Q: The target is a bacterial DUF4160 domain-containing protein, with this sequence: MPTVAIINGIRVEFYFDEDPPPHFHARYAEFIAQIEIERLVIVKGSLPNPQLRMVQEWASSRREQLRAAWEACASGSNPGRIP

The starting design is a 94-residue minibinder: SKEFERILKDPDYRGYYNNAVVPLEKAIDSPDAKAKAEAAAERIVLIAYNAKSAEEAKAKLREILKELGLEDNEEAFDVLAYVIELIVEFARNR

Predicted starting complex, target first:
């Protein structure tokens, strides 16, 4: 599972062979959440509110790169890093 | 509430609750925004958990936003309406 970014200790990961809607995983301490890319809301799991805000702010200007990472993983390709 | 505390033991409902708290806390212009956001988010989760349909719950969301002075904040409504849809779908699939 490729890691595309680490934001203040929050690991942003993509998994291969996952079902729509397009989403990424955010990992922080014991928390893991699936966050859908279009609306940037948690669809499974949880994060504490400060970490959810940080991820949403980081992702809000990177939706196209996040969509590209989803499509790369859907085709079996490594998505690389998202700066 | 006792029902709400039981619901939040499921980490997925905790995530849905946090999806509601964050935009409400941002939108409420008040020194007690956090407390108001948390109380409103609890109501939203409970309304969606107990609703017969997403449409019923969204109508009640309009009333909650009016109470908060956010009746004209369509961005907040759109996010929270989607959170309601997630909760209604999740509850039906369990």
């Amino acid at each position: 599972m490729p890691t595309v970014a680490i934001i203040n200790g929050i690991r942003v990961e993509f998994y291969f062979d996952e079902d729509p809607p397009p989403h990424f995983h955010a990992r922080y301490a014991e928390f893991i959440a699936q966050i859908e890319i279009e609306r940037l809301v948690i669809v499974k799991g949880s994060l504490p509110n400060p970490q959810l805000r940080m991820v949403q702010e980081w992702a809000s200007s990177r939706r196209e790169q996040l969509r590209a990472a989803w499509e790369a993983c859907a085709s079996g390709s490594n998505p690389g890093r998202i700066p | 509430s006792k029902e709400f505390e039981r619901i939040l033991k499921d980490p997925d409902y905790r995530g849905y609750y946090n999806n509601a708290v964050v935009p409400l806390e941002k939108a409420i212009d008040s020194p007690d925004a956090k407390a108001k956001a948390e109380a409103a988010a609890e109501r939203i989760v409970l309304i969606a958990y107990n609703a017969k349909s997403a449409e019923e719950a969204k109508a009640k969301l309009r009333e909650i936003l009016k109470e908060l002075g956010l009746e004209d904040n369509e961005e907040a409504f759109d996010v929270l309406a989607y959170v309601i849809e997630l909760i209604v779908e999740f509850a039906r699939n369990r």

Where do they meet?

A: The site spans the target's strand residues E36 and V41 to K44, loop residues P21, R39 and G45 to L47, and helical residues N49, L52, R53 and Q56. The binder engages it with D12, R14, Y16, N18, N19, V22 and E25 on helix 2, and Y82 and L86 on helix 5. Every structure and outcome here is computed, and none comes from a measurement.

Q: Taking the starting design as the current lead, what does R14Y+N18E do?

A: Predicted affinity falls sharply. The binder's Y14 still rests against target S46, as the arginine does. Binder E18 stays beside target N49 but loses the asparagine's hydrogen bonds to that residue and to the L47 backbone. Glutamate lacks the amide's hydrogen donor, a plausible cause, though the two mutations are not separated.

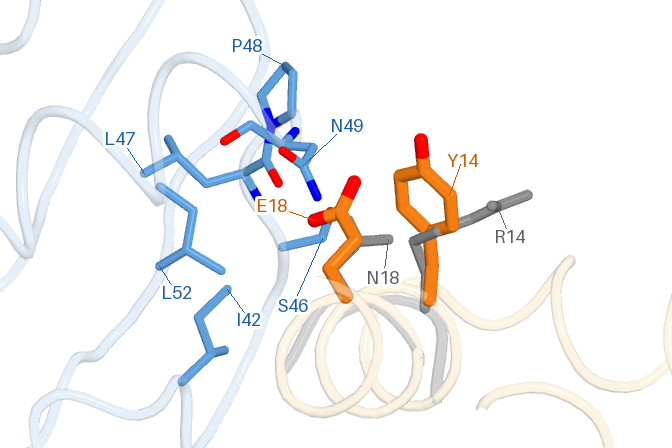
R14Y+N18E near target S46, L47 and N49, with old side chains gray, new ones orange and target residues blue. Dashes in these pictures mark polar contacts in a single prediction; the description keeps to bonds found in a majority of the models.

Q: What about N18W?

A: The modelled interface deteriorates badly, and the binder cannot be placed reliably. Together with the glutamate variant, this suggests that the space by target L47 and N49 suits a compact amide able to both donate and accept hydrogen bonds.

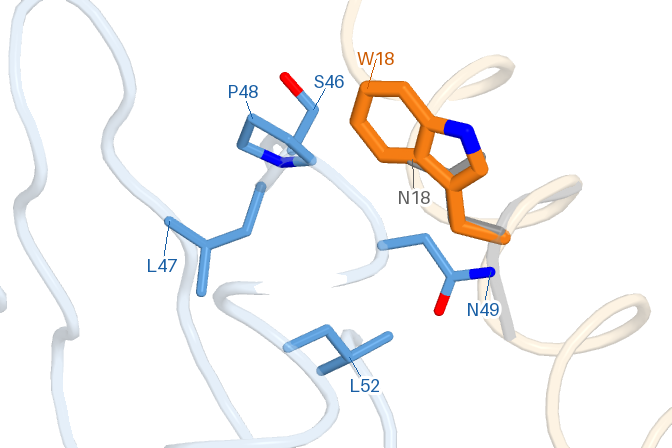
N18W beside target S46, L47, N49 and L52.

Q: And Y82F+L86Q, on helix 5?

A: The pair is predicted to be very harmful. Without the hydroxyl, binder residue 82 keeps target R39 and V41 but leaves E36. Binder Q86 trades leucine's nonpolar contact with target V43 for a hydrogen bond to the I42 backbone. Elsewhere, binder V21 and V22 gain contacts with target N49 and L52, while Y16 loses its hydrogen bond to the V43 backbone. Either mutation could be responsible.

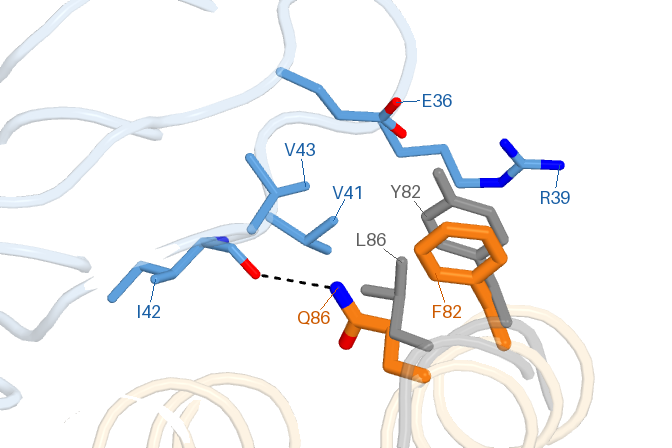
Y82F+L86Q with target E36, R39, V41, I42 and V43.

Q: How does N19I fare?

A: Predicted affinity drops steeply, and no dependable pose emerges. The binder's N19 lies against target V41 and I42 and hydrogen-bonds to the I42 backbone. Isoleucine might seem to suit such nonpolar neighbours, but its side chain cannot make that bond, which probably matters more.

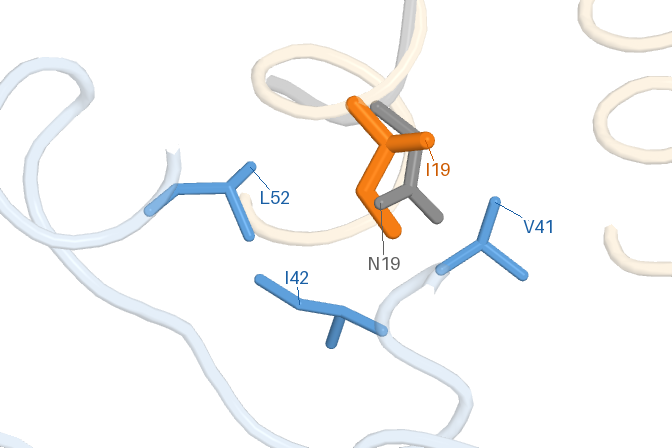
N19I laid onto the earlier design's pose, by target V41, I42 and L52.

Q: What happens with E25Y?

A: The modelled interface deteriorates greatly. The binder's E25 forms a salt bridge with target R53, whereas tyrosine finds no lasting partner. Binder N18 also loses its hydrogen bond to target N49, so the charge pair may help hold this stretch of helix 2 in position.

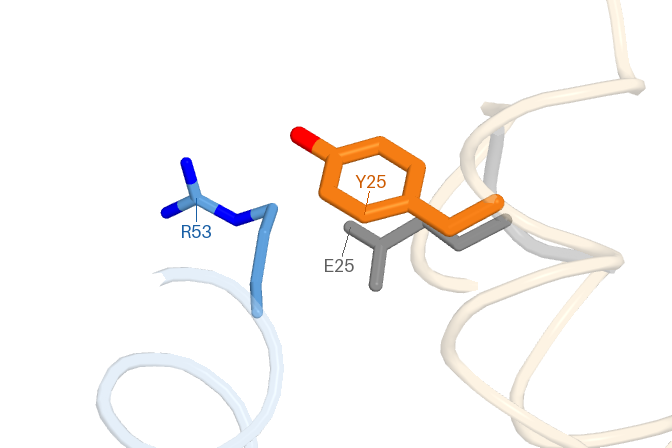
E25Y beside target R53.

Q: And E25D+Y82E?

A: This variant is predicted to be severely harmful, with no trustworthy placement. Aspartate keeps the charge at binder position 25 but may be too short to reach target R53. Glutamate at 82 removes the ring lying across target R39 and V41 and may repel E36. Their separate effects are unknown.

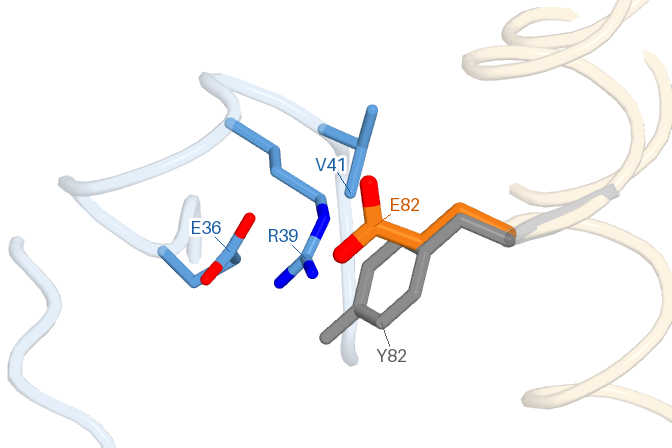
Y82E laid onto the earlier design's pose, by target E36, R39 and V41.

Q: What does R14P do?

A: Predicted affinity falls a long way. The binder's arginine leans on target S46, which proline only grazes, and binder Y16 loses its hydrogen bond to the target V43 backbone. Proline has no backbone NH and may distort helix 2, in addition to offering less contact.

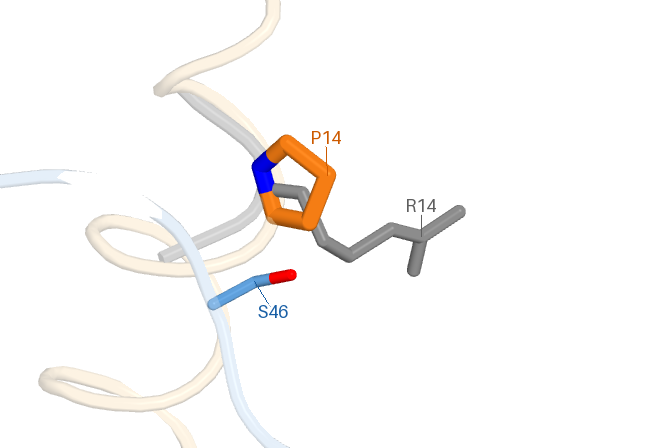
R14P next to target S46.

Q: How about Y16L+N50H?

A: The modelled interface improves, and this variant becomes the current lead. Binder L16 gives up the tyrosine's packing and backbone hydrogen bond at target V43, and only brushes I42. Binder position 50, on helix 3, has no persistent target contact either way. Binder V22 gains contact with target L52, perhaps through a change in seating, but neither mutation can be credited alone. The Y16 hydrogen bond appears dispensable, so its loss is a doubtful explanation for the earlier declines.

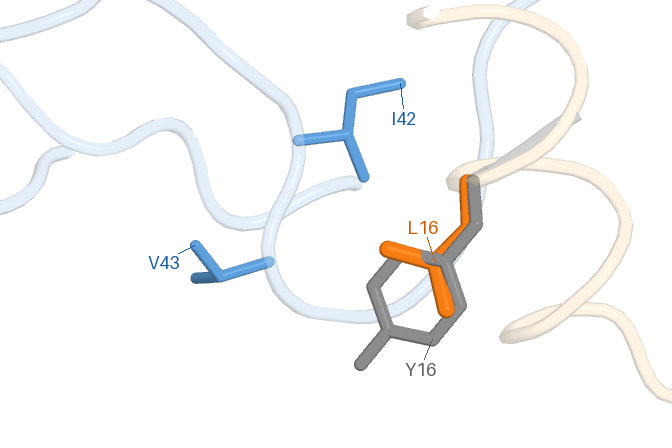
Y16L near target I42 and V43.

Q: On that lead, what comes of R14S+Y82R?

A: Predicted affinity falls heavily, and the pose becomes uncertain. In the lead, binder Y82 hydrogen-bonds to target E36 and lies across E36, R39 and V41. Arginine removes that ring and could repel R39, while serine at binder position 14 offers much less surface to target S46. Both mutations are suspects.

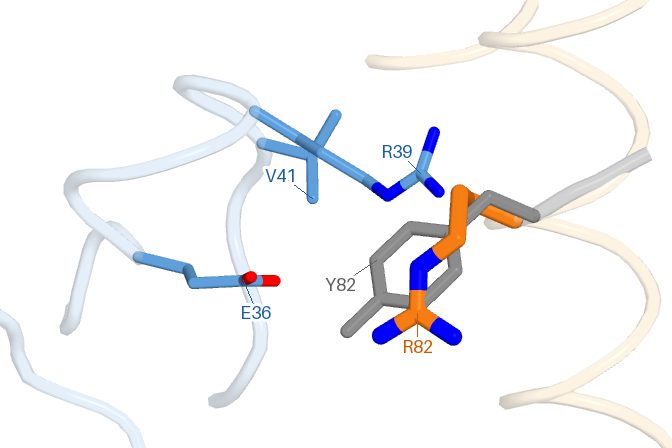
Y82R laid onto the earlier design's pose, by target E36, R39 and V41.

Q: And L86F?

A: It is predicted to be very harmful, leaving no reliable model of the complex. The binder's L86 makes only light contact with target V41, I42 and V43 in this lead. Such contact need not mean spare room, and a rigid ring may simply not fit against the strand.

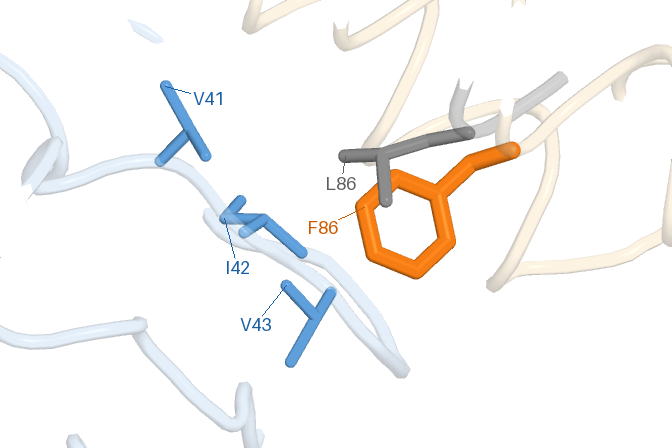
L86F with target V41, I42 and V43.

Q: What is the result of V79I+F90R?

A: Predicted affinity rises, and both mutations join the current lead. Binder I79 just skims target V41, as the valine does, and neither side chain at binder position 90 contacts the target consistently. The contacts do not explain the gain or show which mutation supplies it.

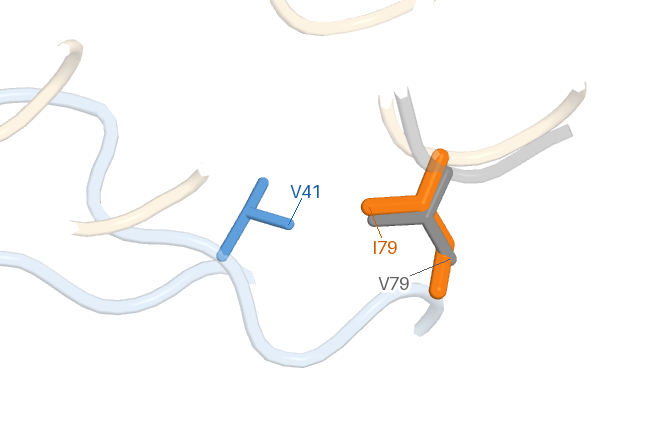
V79I beside target V41.

Q: What about P23F, on helix 2?

A: The mutation is predicted to be helpful and is carried into the current lead. Neither side chain holds a target contact, but helix 5 engages differently: binder I79 now meets target R39, and Y82 and L86 settle against V43, although Y82 loses its hydrogen bond to E36. The effect seems indirect. Replacing a proline within a helix may steady it or alter how the binder's helices sit together.

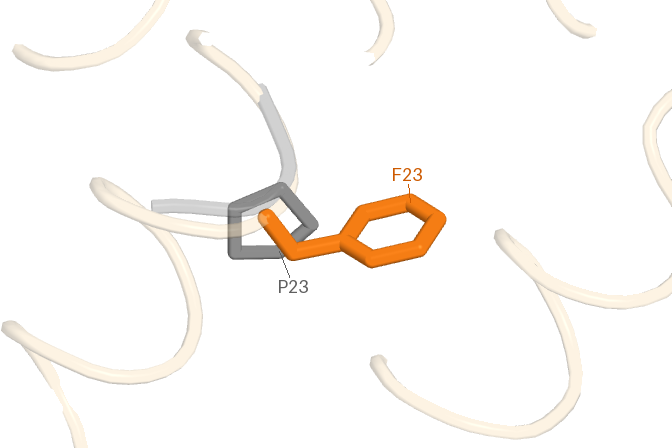
P23F, with no target residue close enough to be drawn.

Q: How does D12Y+E25K turn out?

A: The modelled interface deteriorates drastically, with no credible pose. The binder's D12 sits against target K44 and hydrogen-bonds to the G45 backbone, an arrangement a bulky tyrosine is unlikely to copy. Lysine at binder position 25 would confront target R53 with a like charge. That fits the other substitutions at 25, though D12Y may contribute too.

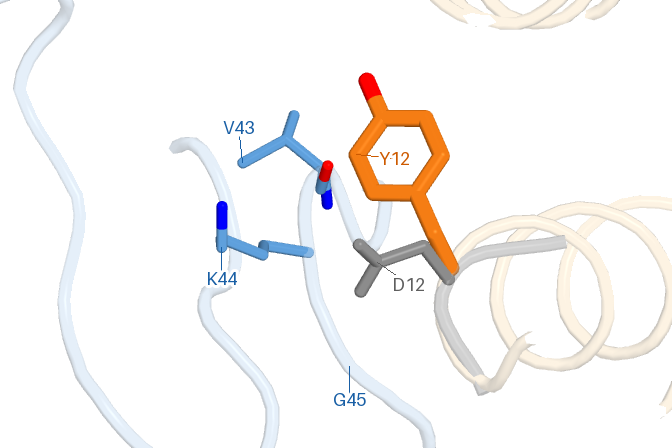
D12Y laid onto the earlier design's pose, by target V43, K44 and G45.

Q: And P11R+L16M?

A: Predicted affinity is essentially unchanged, so the lead stays as it is. Binder R11 rests on target G45, where proline only skirts G45 and S46. At binder position 16, a faint contact with target I42 becomes a faint one with V43. Both positions seem tolerant, unless the effects cancel.

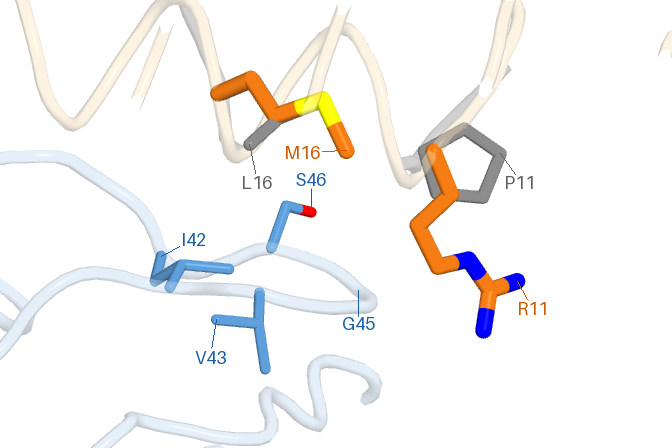
P11R+L16M near target I42, V43, G45 and S46.

Q: What does D78F do?

A: It is predicted to be harmless but offers no clear gain, and is not kept. The binder's D78 forms a salt bridge with target R39, and phenylalanine lies against that arginine instead. Aromatic rings can pair well with arginine, which may make up for the lost charge pair.

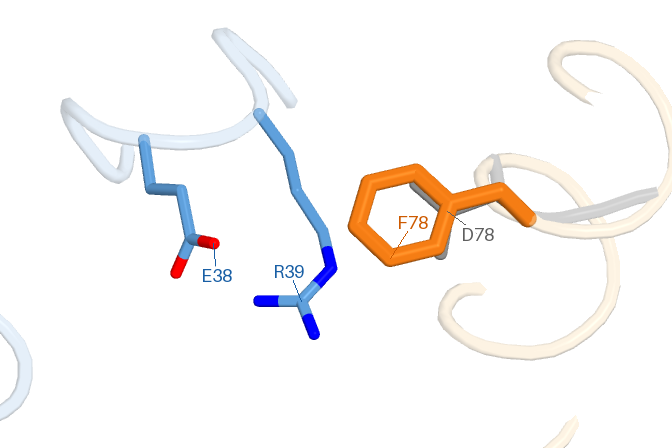
D78F beside target E38 and R39.

Q: What happens with G15S?

A: Predicted affinity falls markedly. The binder's G15 lightly touches target I42, G45 and S46, while serine presses on I42. Binder D12 loses its hold on target K44 and G45, and R14 leaves S46. Helix 5 gains contacts, with binder Y82 hydrogen-bonding to target E36, R90 bonding to the V43 backbone and V83 meeting V41, but these do not compensate. Even a small side chain appears to push helix 2 off the loop.

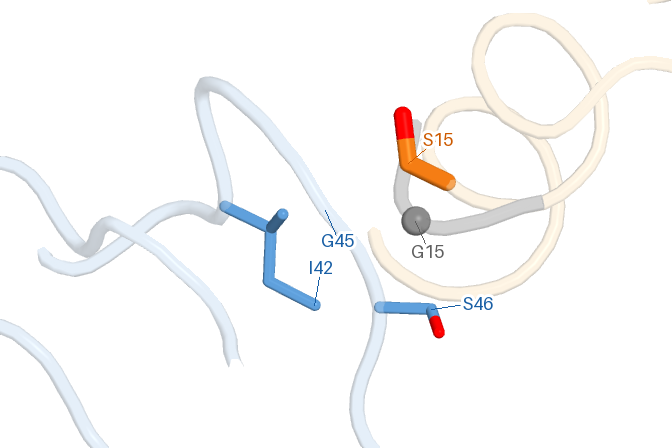
G15S with target I42, G45 and S46.

Q: Which design is best overall?

A: The one carrying Y16L+P23F+N50H+V79I+F90R. Its interface is modelled with confidence, and its predicted affinity is far above that of the start. Its sequence is: SKEFERILKDPDYRGLYNNAVVFLEKAIDSPDAKAKAEAAAERIVLIAYHAKSAEEAKAKLREILKELGLEDNEEAFDILAYVIELIVERARNR

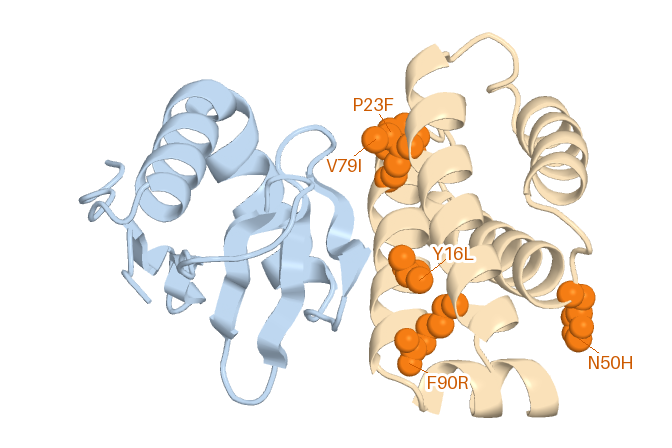
The final complex, with the target pale blue, the binder pale orange and side chains that differ from the start as orange spheres.

Q: What does this target want from a binder?

A: On binder helix 2, the predictions favor compact amides at 18 and 19, hydrogen-bonding to target N49 and the backbones of L47 and I42. They favor glycine at 15 for a close approach, arginine at 14 against target S46, and glutamate at 25 opposite R53. Binder D12 at target K44 and G45 is also worth keeping, though it is never changed alone. Binder V22, which is never varied, adds packing on target N49, L52 and R53.

On helix 5, the favored side chains are isoleucine at 79, tyrosine at 82 and leucine at 86, together covering target R39, V41 and V43. The evidence for I79 and Y82 comes only from paired mutations. Binder position 78 can meet target R39 with either aspartate or phenylalanine.

The predictions argue against proline at binder positions 14 and 23, even a serine at 15, a bulky ring at 18 or 86, a nonpolar replacement at 19, and losing the salt bridge at 25. They favor preserving the polar anchors while exploring positions with little direct contact, where changes may improve how the helices sit on the target.